# Designing a nanobody against an E3 ubiquitin-protein ligase

Target, an E3 ubiquitin-protein ligase: MANDSCCICLDDFSSTLHDVKELKCKHKFHVHCIEQALKQKSFCPMCNTPVGAPCGNQPIGGRMTWSMNNRIHLPGYDNFGAIVIRYSFSGGTQQHNHPHPGQRYSGTTRIAYLPDSHEGQEVLALLTRAFDARLIFTVGRSITSGRDNQITWNDIHHKTRTHGGAHGYGYPDPEYLKRVKEDLRAKGIY

Starting nanobody, numbered sequentially along its chain: QVQLVESGGGVVQAGGSLRLSCAASGSIDDANILAWYRQAPGNVRRLVAAIEVLTGYTNYEDSVRGRFTISRDNAENTVSLQMNSLKPEDTAIYYCNVQFGNPGDPNPIDSWGQGTQVTVSS

Computed backbone of the complex, before any changes:
Amino acid sequence: MANDSCCICLDDFSSTLHDVKELKCKHKFHVHCIEQALKQKSFCPMCNTPVGAPCGNQPIGGRMTWSMNNRIHLPGYDNFGAIVIRYSFSGGTQQHNHPHPGQRYSGTTRIAYLPDSHEGQEVLALLTRAFDARLIFTVGRSITSGRDNQITWNDIHHKTRTHGGAHGYGYPDPEYLKRVKEDLRAKGIY
Amino acid sequence: QVQLVESGGGVVQAGGSLRLSCAASGSIDDANILAWYRQAPGNVRRLVAAIEVLTGYTNYEDSVRGRFTISRDNAENTVSLQMNSLKPEDTAIYYCNVQFGNPGDPNPIDSWGQGTQVTVSS
Repeated sequence: MANDSCCICLDDFSSTLHDVKELKCKHKFHVHCIEQALKQKSFCPMCNTPVGAPCGNQPIGGRMTWSMNNRIHLPGYDNFGAIVIRYSFSGGTQQHNHPHPGQRYSGTTRIAYLPDSHEGQEVLALLTRAFDARLIFTVGRSITSGRDNQITWNDIHHKTRTHGGAHGYGYPDPEYLKRVKEDLRAKGIY
Repeated sequence: QVQLVESGGGVVQAGGSLRLSCAASGSIDDANILAWYRQAPGNVRRLVAAIEVLTGYTNYEDSVRGRFTISRDNAENTVSLQMNSLKPEDTAIYYCNVQFGNPGDPNPIDSWGQGTQVTVSS
């Protein structure tokens, strides 16, 4: 866990030339080195643990709601109902952290599915935190339509179909809940 | 890609009613969401109402809740918007939208109608 030198500048911490900072992940850096690195990317350079509160560029003013439906059974979770997650955005104007500041984007709505199992409920709680941290969506170019200025999914995978298997963004997909938790942890949600 | 044709727009006095209809050229049974959006002059297109094909769950913009009703007719392959107690601020072009799940991409496939004008005079 602890390191004897700064991995950024490669100088030993035994020198008295520079102050040392220890991150919560227990990795150490010279203060100047880590402050410069964190301006570029808010992650530990040695282990990629997020530093500070996660925050994305999802449009402001979105709404996330969800409900359980015990009549929906996702393949692979036949003994459970489903959690139906609903996202909506009313549209707006791109900000400085978007590709085309000042240009408009239209509103949209999206749905996604989780099993109403214990692990599905865990993922729902994590997705709620990620949504509040503005990590679920971004504004960009839609791969499907080729249109710019679209609200699009970020790097956190959702199942947007109940069926069709893993390659169809649906179920069954026995590893999906594990993968989405890994996606969320990579964004600092754990 | 399904073609969508809206009808039922027009001019109506405040307090009146209109019923918009959207006919699809192909099946919408496999769609995820059927929706109506509207765009007032100088504004972005905004969601007015949506209905989920699988669950029948409906969602409405706060300003229209209780006044507008989205519905689906499976036999006619149509989606409708009943608009009651119309106000001048409801004046907009109304667009029908159908979202299909895309097995090749997590983003949906959207189909849009050409729009129908609704004008509410005071």

All structures were computed, and every outcome was predicted from the modelled interface rather than measured.

## Design 1: G104→D and N107→E

The predicted effect of these CDR3 substitutions, judged against the starting nanobody, was an improvement. Binder N107 had only grazed target T144, T152 and W153, whereas the longer glutamate rested against T152. Binder position 104 stayed at the fringe of target Y169, and binder D62 lost its salt bridge to target R63. The added reach at 107 may have helped, but neither substitution was tested alone. The pair became the baseline.

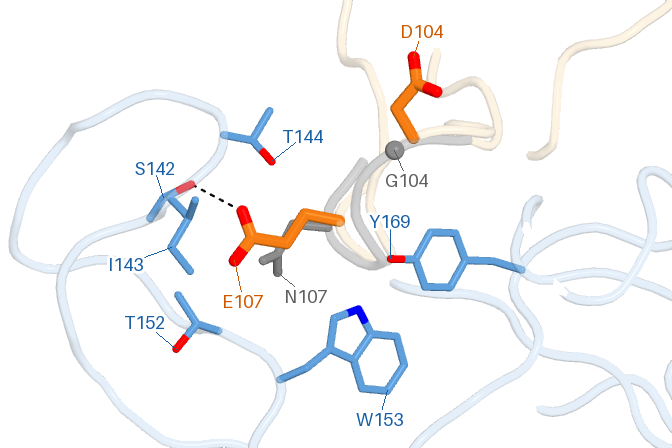
G104→D and N107→E near target T144, T152, W153 and Y169, with old side chains gray, new ones orange and target residues blue. Throughout, dashed lines are the polar contacts of just the one model drawn; only those that persist from model to model count as bonds in the text.

## Design 2: N102→D

Calculations indicated that N102→D, in CDR3, disfavored complex formation. The asparagine had lightly touched target T144, R161, G168 and Y169; the aspartate only brushed target T160. Trading an amide that can donate hydrogen bonds for a charge may have unsettled the loop, though such faint contacts explain little. N102 was retained.

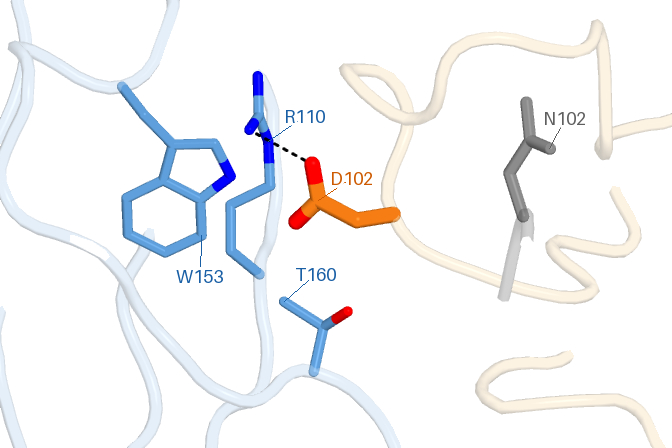
N102→D with target R110, W153 and T160, the old binder laid onto the new pose.

## Design 3: E52→D and Y57→F

Carrying these CDR2 substitutions, the binder was expected to attach more firmly. Aspartate kept the glutamate's salt bridge to target R86 and its packing against R86 and I111. Phenylalanine lay against R86 as tyrosine had. Elsewhere, binder N32 gained a hydrogen bond to target Y113, and binder Y37 settled against target T108. The shorter acid or the loss of the hydroxyl may have let the binder seat more closely. Both entered the baseline.

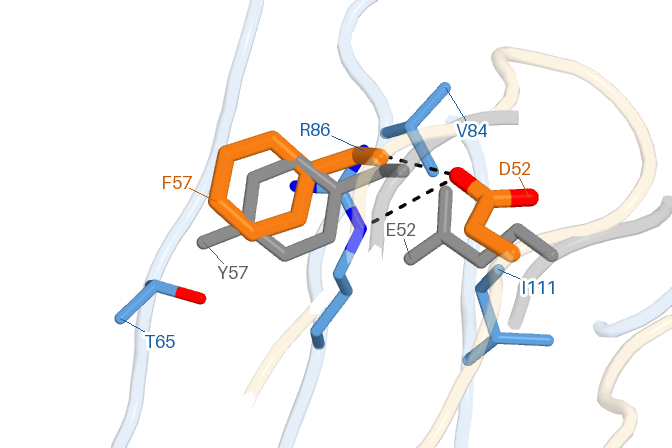
E52→D and Y57→F beside target V84, R86 and I111.

## Design 4: P106→M

The P106→M variant was predicted to bind far worse and was dropped. This CDR3 proline had lain against target Y169 while its backbone hydrogen-bonded to target W153. With methionine, no reliable complex emerged. Proline's ring restricts the backbone and probably held it in position for that bond, which a flexible side chain would not do.

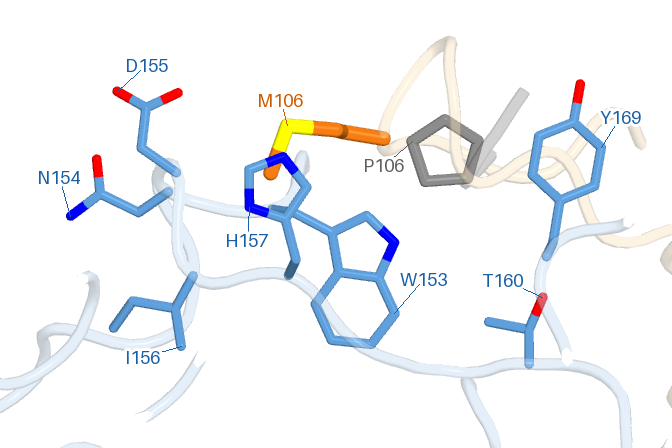
P106→M among target W153, H157, T160 and Y169.

## Design 5: P103→N

Against the baseline, the computed effect of P103→N was a large reduction in binding. This CDR3 proline had rested against target R161, and the asparagine variant could not be placed with confidence. The change removed both a nonpolar surface and a constraint on the loop, either of which could have mattered. P103 stayed.

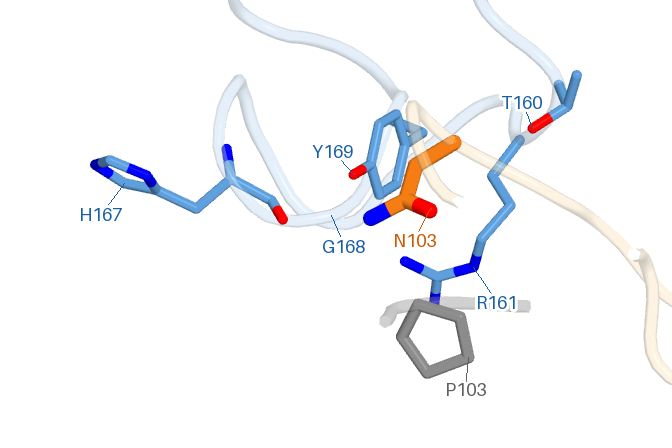
P103→N near target R161, H167 and Y169, the variant laid onto the earlier pose.

## Design 6: L54→F and P108→Y

Modelling indicated that this pair strongly disfavored the complex, and it was discarded. L54 in CDR2 had fitted against target I72 and Y113, and P108 in CDR3 against target R110. The variant had no dependable pose. Aromatic rings may have been too bulky for these sites, but the fault could lie with either one.

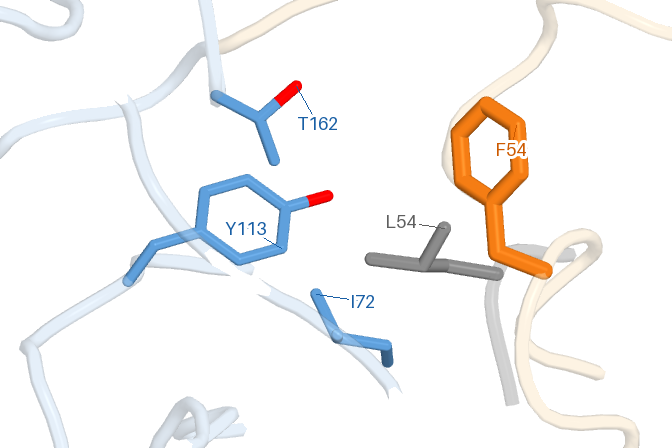
L54→F beside target I72, Y113 and T162, the variant laid onto the earlier pose.

## Design 7: D105→S

With D105→S in CDR3, the binder was predicted to hold the target more firmly. In the baseline, the aspartate only skimmed target I143, T144 and Y169. Serine formed a hydrogen bond to T144, although binder P103 eased away from target R161. The small hydroxyl apparently suited the threonine, and removing a charge between binder D104 and E107 may also have relieved repulsion within the loop. This became the baseline.

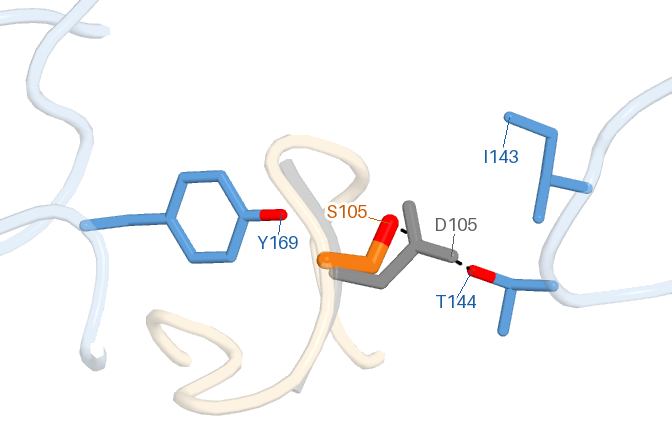
D105→S beside target I143, T144 and Y169.

## Design 8: D52→N and L54→S

This CDR2 variant was set aside, with far worse predicted binding and no trustworthy pose. Asparagine lacks the charge that had paired binder D52 with target R86. Serine lacks the hydrophobic bulk that binder L54 had placed against target I72 and Y113. Either loss could plausibly have undone the interface.

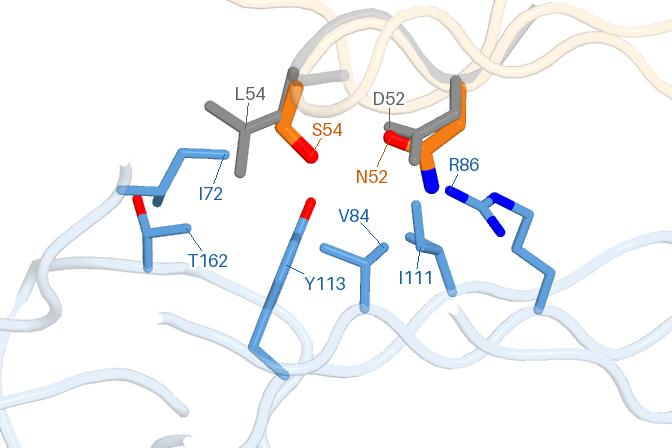
D52→N and L54→S near target I72, R86, I111 and Y113, the variant laid onto the earlier pose.

## Design 9: D104→P and P108→R

The modelled effect of these CDR3 substitutions was a steep reduction in binding, so the baseline stood. Binder D104 had hardly met target Y169, while binder P108 had lain against target R110. The variant's placement was uncertain. Arginine at 108 could have repelled R110, and moving a proline from 108 to 104 could have reshaped the loop.

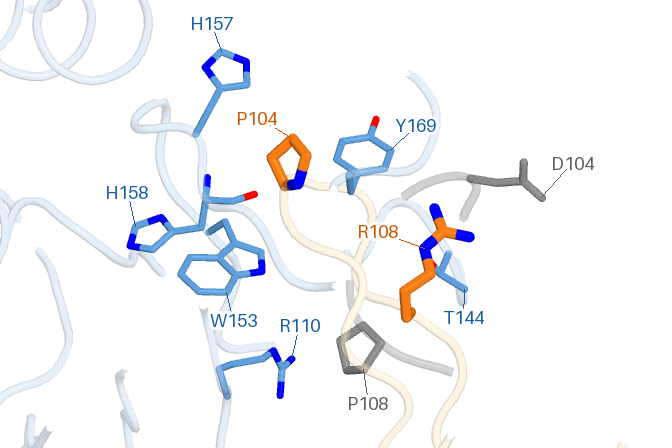
D104→P and P108→R near target R110, W153 and Y169, the variant laid onto the earlier pose.

## Design 10: F57→G and S105→R

Calculations indicated that this pair was roughly neutral toward complex formation, and it was not adopted. Glycine in CDR2 gave up most of the ring's contact with target S67 and R86. Arginine in CDR3 leaned against target T144 in place of serine's hydrogen bond. Binder P106 lost its packing with target W153, but binder L47 gained packing with target S88 and F89, and binder N32 with target Y113. Gains and losses may have cancelled.

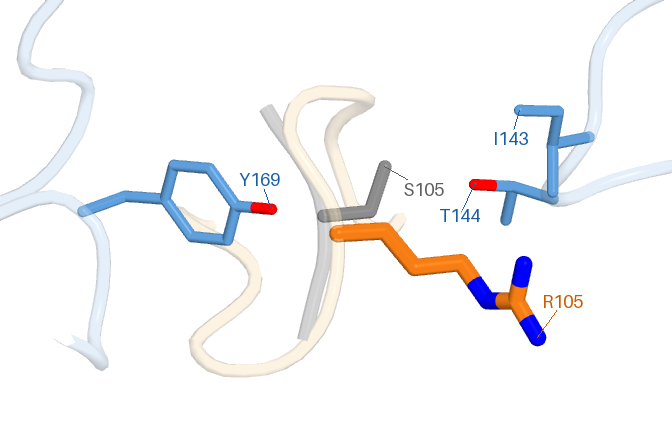
S105→R beside target I143, T144 and Y169.

## Design 11: D52→E and P103→M

Carrying these substitutions, the binder was expected to attach less firmly, and the baseline was kept. Glutamate in CDR2 preserved the salt bridge to target R86, and methionine in CDR3 skirted target R161, H167, G168 and Y169 as proline had. Binder R46 gained a hydrogen bond to the backbone of target S90. However, binder N32 lost its hydrogen bonds to target Y113 and the T160 backbone, and binder I33 left target R110. Either substitution may therefore have acted indirectly, by shifting CDR1.

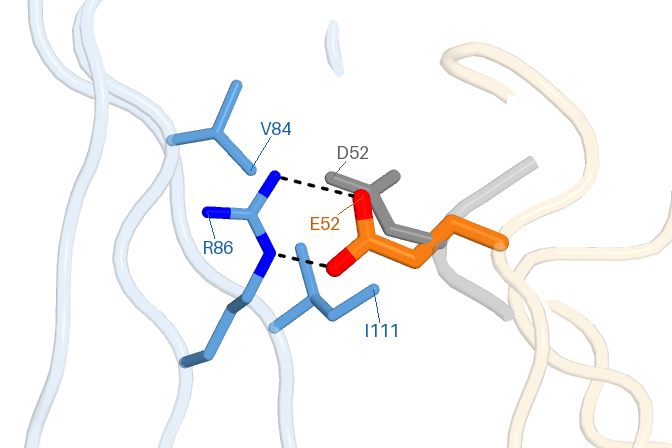
D52→E beside target V84, R86 and I111.

## Design 12: N59→A and D104→S

This variant was computed to bind far worse and was dropped. N59 in CDR2 had only glancing contact with target R63 and S88, as did D104 in CDR3 with target Y169, yet no convincing complex was found. The contacts do not account for so large an effect.

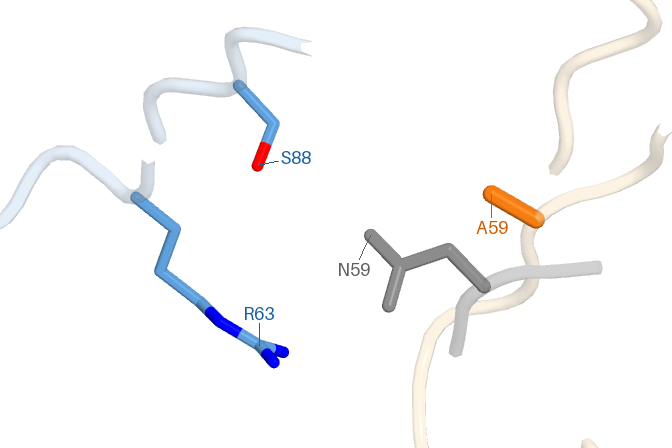
N59→A beside target R63 and S88.

## Design 13: F57→L

Relative to the baseline, the predicted effect of F57→L in CDR2 was about neutral. Leucine made much lighter contact with target S67 and R86 than the ring had. Binder R46 gained a hydrogen bond to the target S90 backbone, while binder R45 came near the like charge of target R147. Together with Design 10, this suggested that the ring was dispensable, though F57 remained.

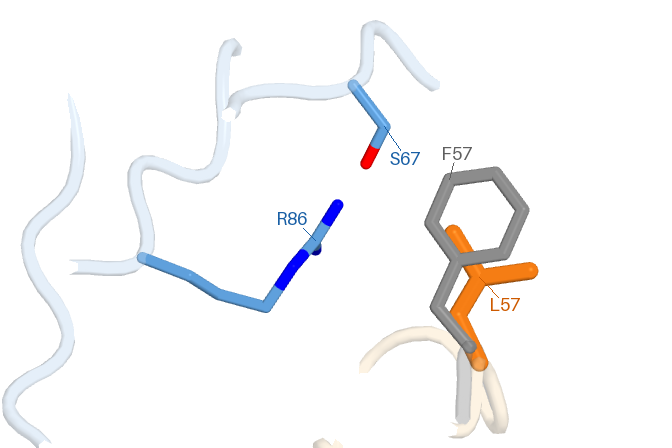
F57→L beside target S67 and R86.

## Design 14: P103→W

Calculations indicated that P103→W in CDR3 strongly disfavored complex formation. Tryptophan pressed against target R161, G164 and G168, where the baseline proline made only light contact with R161 and its neighbors. More contact thus did not mean a better design. Since every variant lacking P103 fared worse, its likely contribution was loop shape, and it was kept.

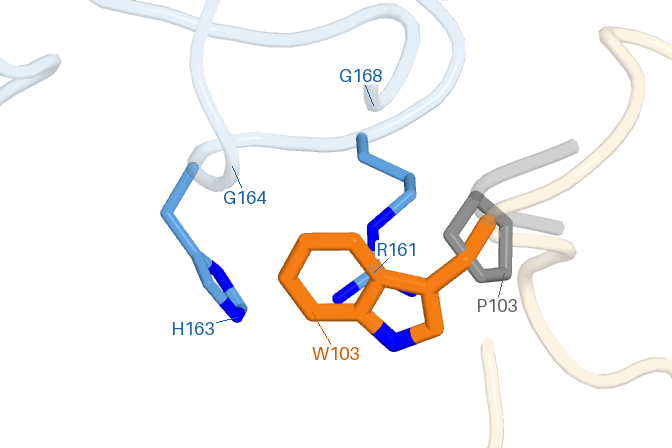
P103→W among target R161, H163, G164 and G168.

## Design 15: Q99→D

With Q99→D in CDR3, the binder was predicted to attach far less firmly, and no reliable pose was obtained. The glutamine had hydrogen-bonded to the backbone of target T109. Aspartate is shorter and cannot donate a hydrogen bond, so it probably could not maintain that link. Q99 stayed.

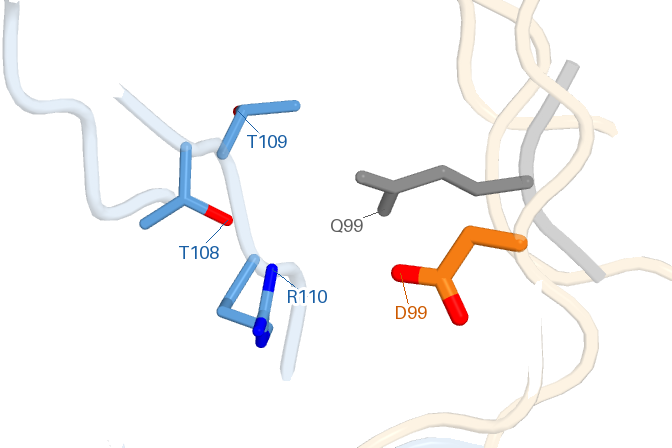
Q99→D beside target T108, T109 and R110.

## Design 16: Q99→R

The Q99→R variant was also dropped, with far worse predicted binding. The binder adopted a different pose, in which the arginine hydrogen-bonded to the backbone of target D155 and formed a salt bridge with target D183. These contacts came in place of the bond to target T109, whose surroundings apparently suited a neutral amide better than either charge.

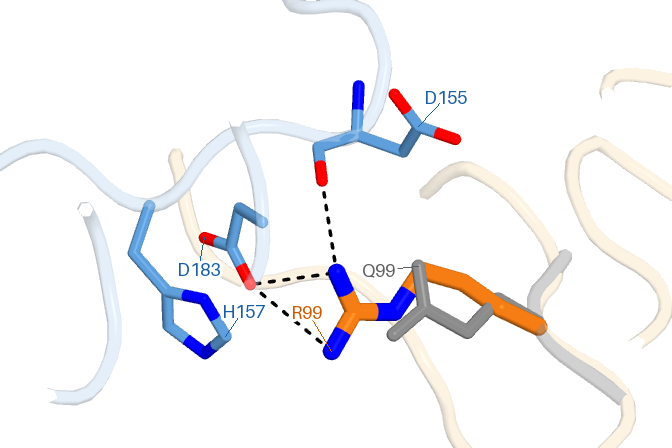
Q99→R with target D155, H157 and D183, the old binder laid onto the new pose.

## Design 17: G101→W and S105→E

The computed effect of these CDR3 substitutions was a large reduction in binding, with no credible pose, and they were rejected. Binder G101 had sat just within reach of target T160 and R161, perhaps leaving no room for tryptophan. Glutamate replaced the serine that bonded to target T144 and returned an acid to that position. Their effects could not be separated.

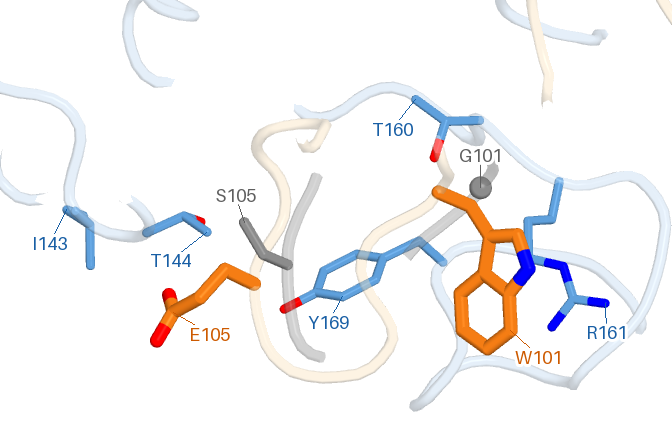
G101→W and S105→E near target T144, T160, R161 and Y169.

## The final design

Design 7 was the best overall, with a confidently modelled interface and far better predicted binding than the start. It carried E52→D, Y57→F, G104→D, D105→S and N107→E.

Final sequence: QVQLVESGGGVVQAGGSLRLSCAASGSIDDANILAWYRQAPGNVRRLVAAIDVLTGFTNYEDSVRGRFTISRDNAENTVSLQMNSLKPEDTAIYYCNVQFGNPDSPEPIDSWGQGTQVTVSS

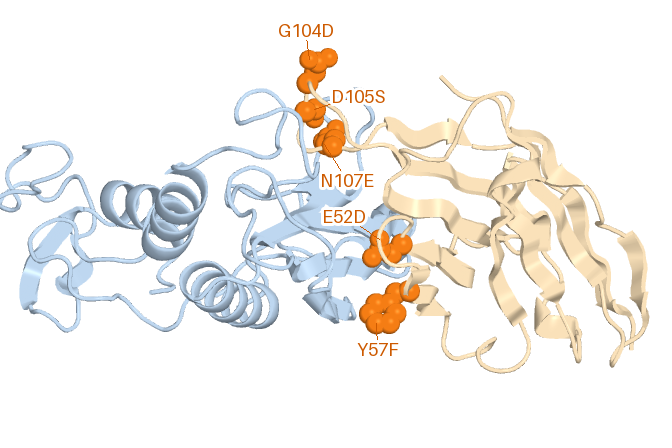
The whole final complex, with the target pale blue, the binder pale orange and the side chains that differ from the start as orange spheres.

## What this target wants from a binder

The predictions favored a binder anchored along target residues G107 to I111. Binder R45 paired with the G107 backbone, binder Y37 and Q99 hydrogen-bonded to the T109 backbone, and binder I33 and P108 lay against R110. Position 99 favored neutral glutamine over either charge. Nearby, binder N32 bonded to target Y113 and T160.

In CDR2, the favored designs had an acid at 52 facing target R86, possibly best as aspartate, and a medium-sized hydrophobic residue at 54 against target I72 and Y113. Position 57 tolerated a smaller side chain.

In CDR3, the predictions favored prolines at 103 and 106, the latter against target W153 and Y169, and serine over aspartate at 105 beside target T144. Glutamate at 107 hydrogen-bonded to target S142, I143 and T144 in the final model.

The models argued against replacing those prolines or placing an acid at 102. Less certainly, because the evidence came from paired substitutions, they disfavored bulky residues at 54, 101 and 108 and changes to N59 or D104.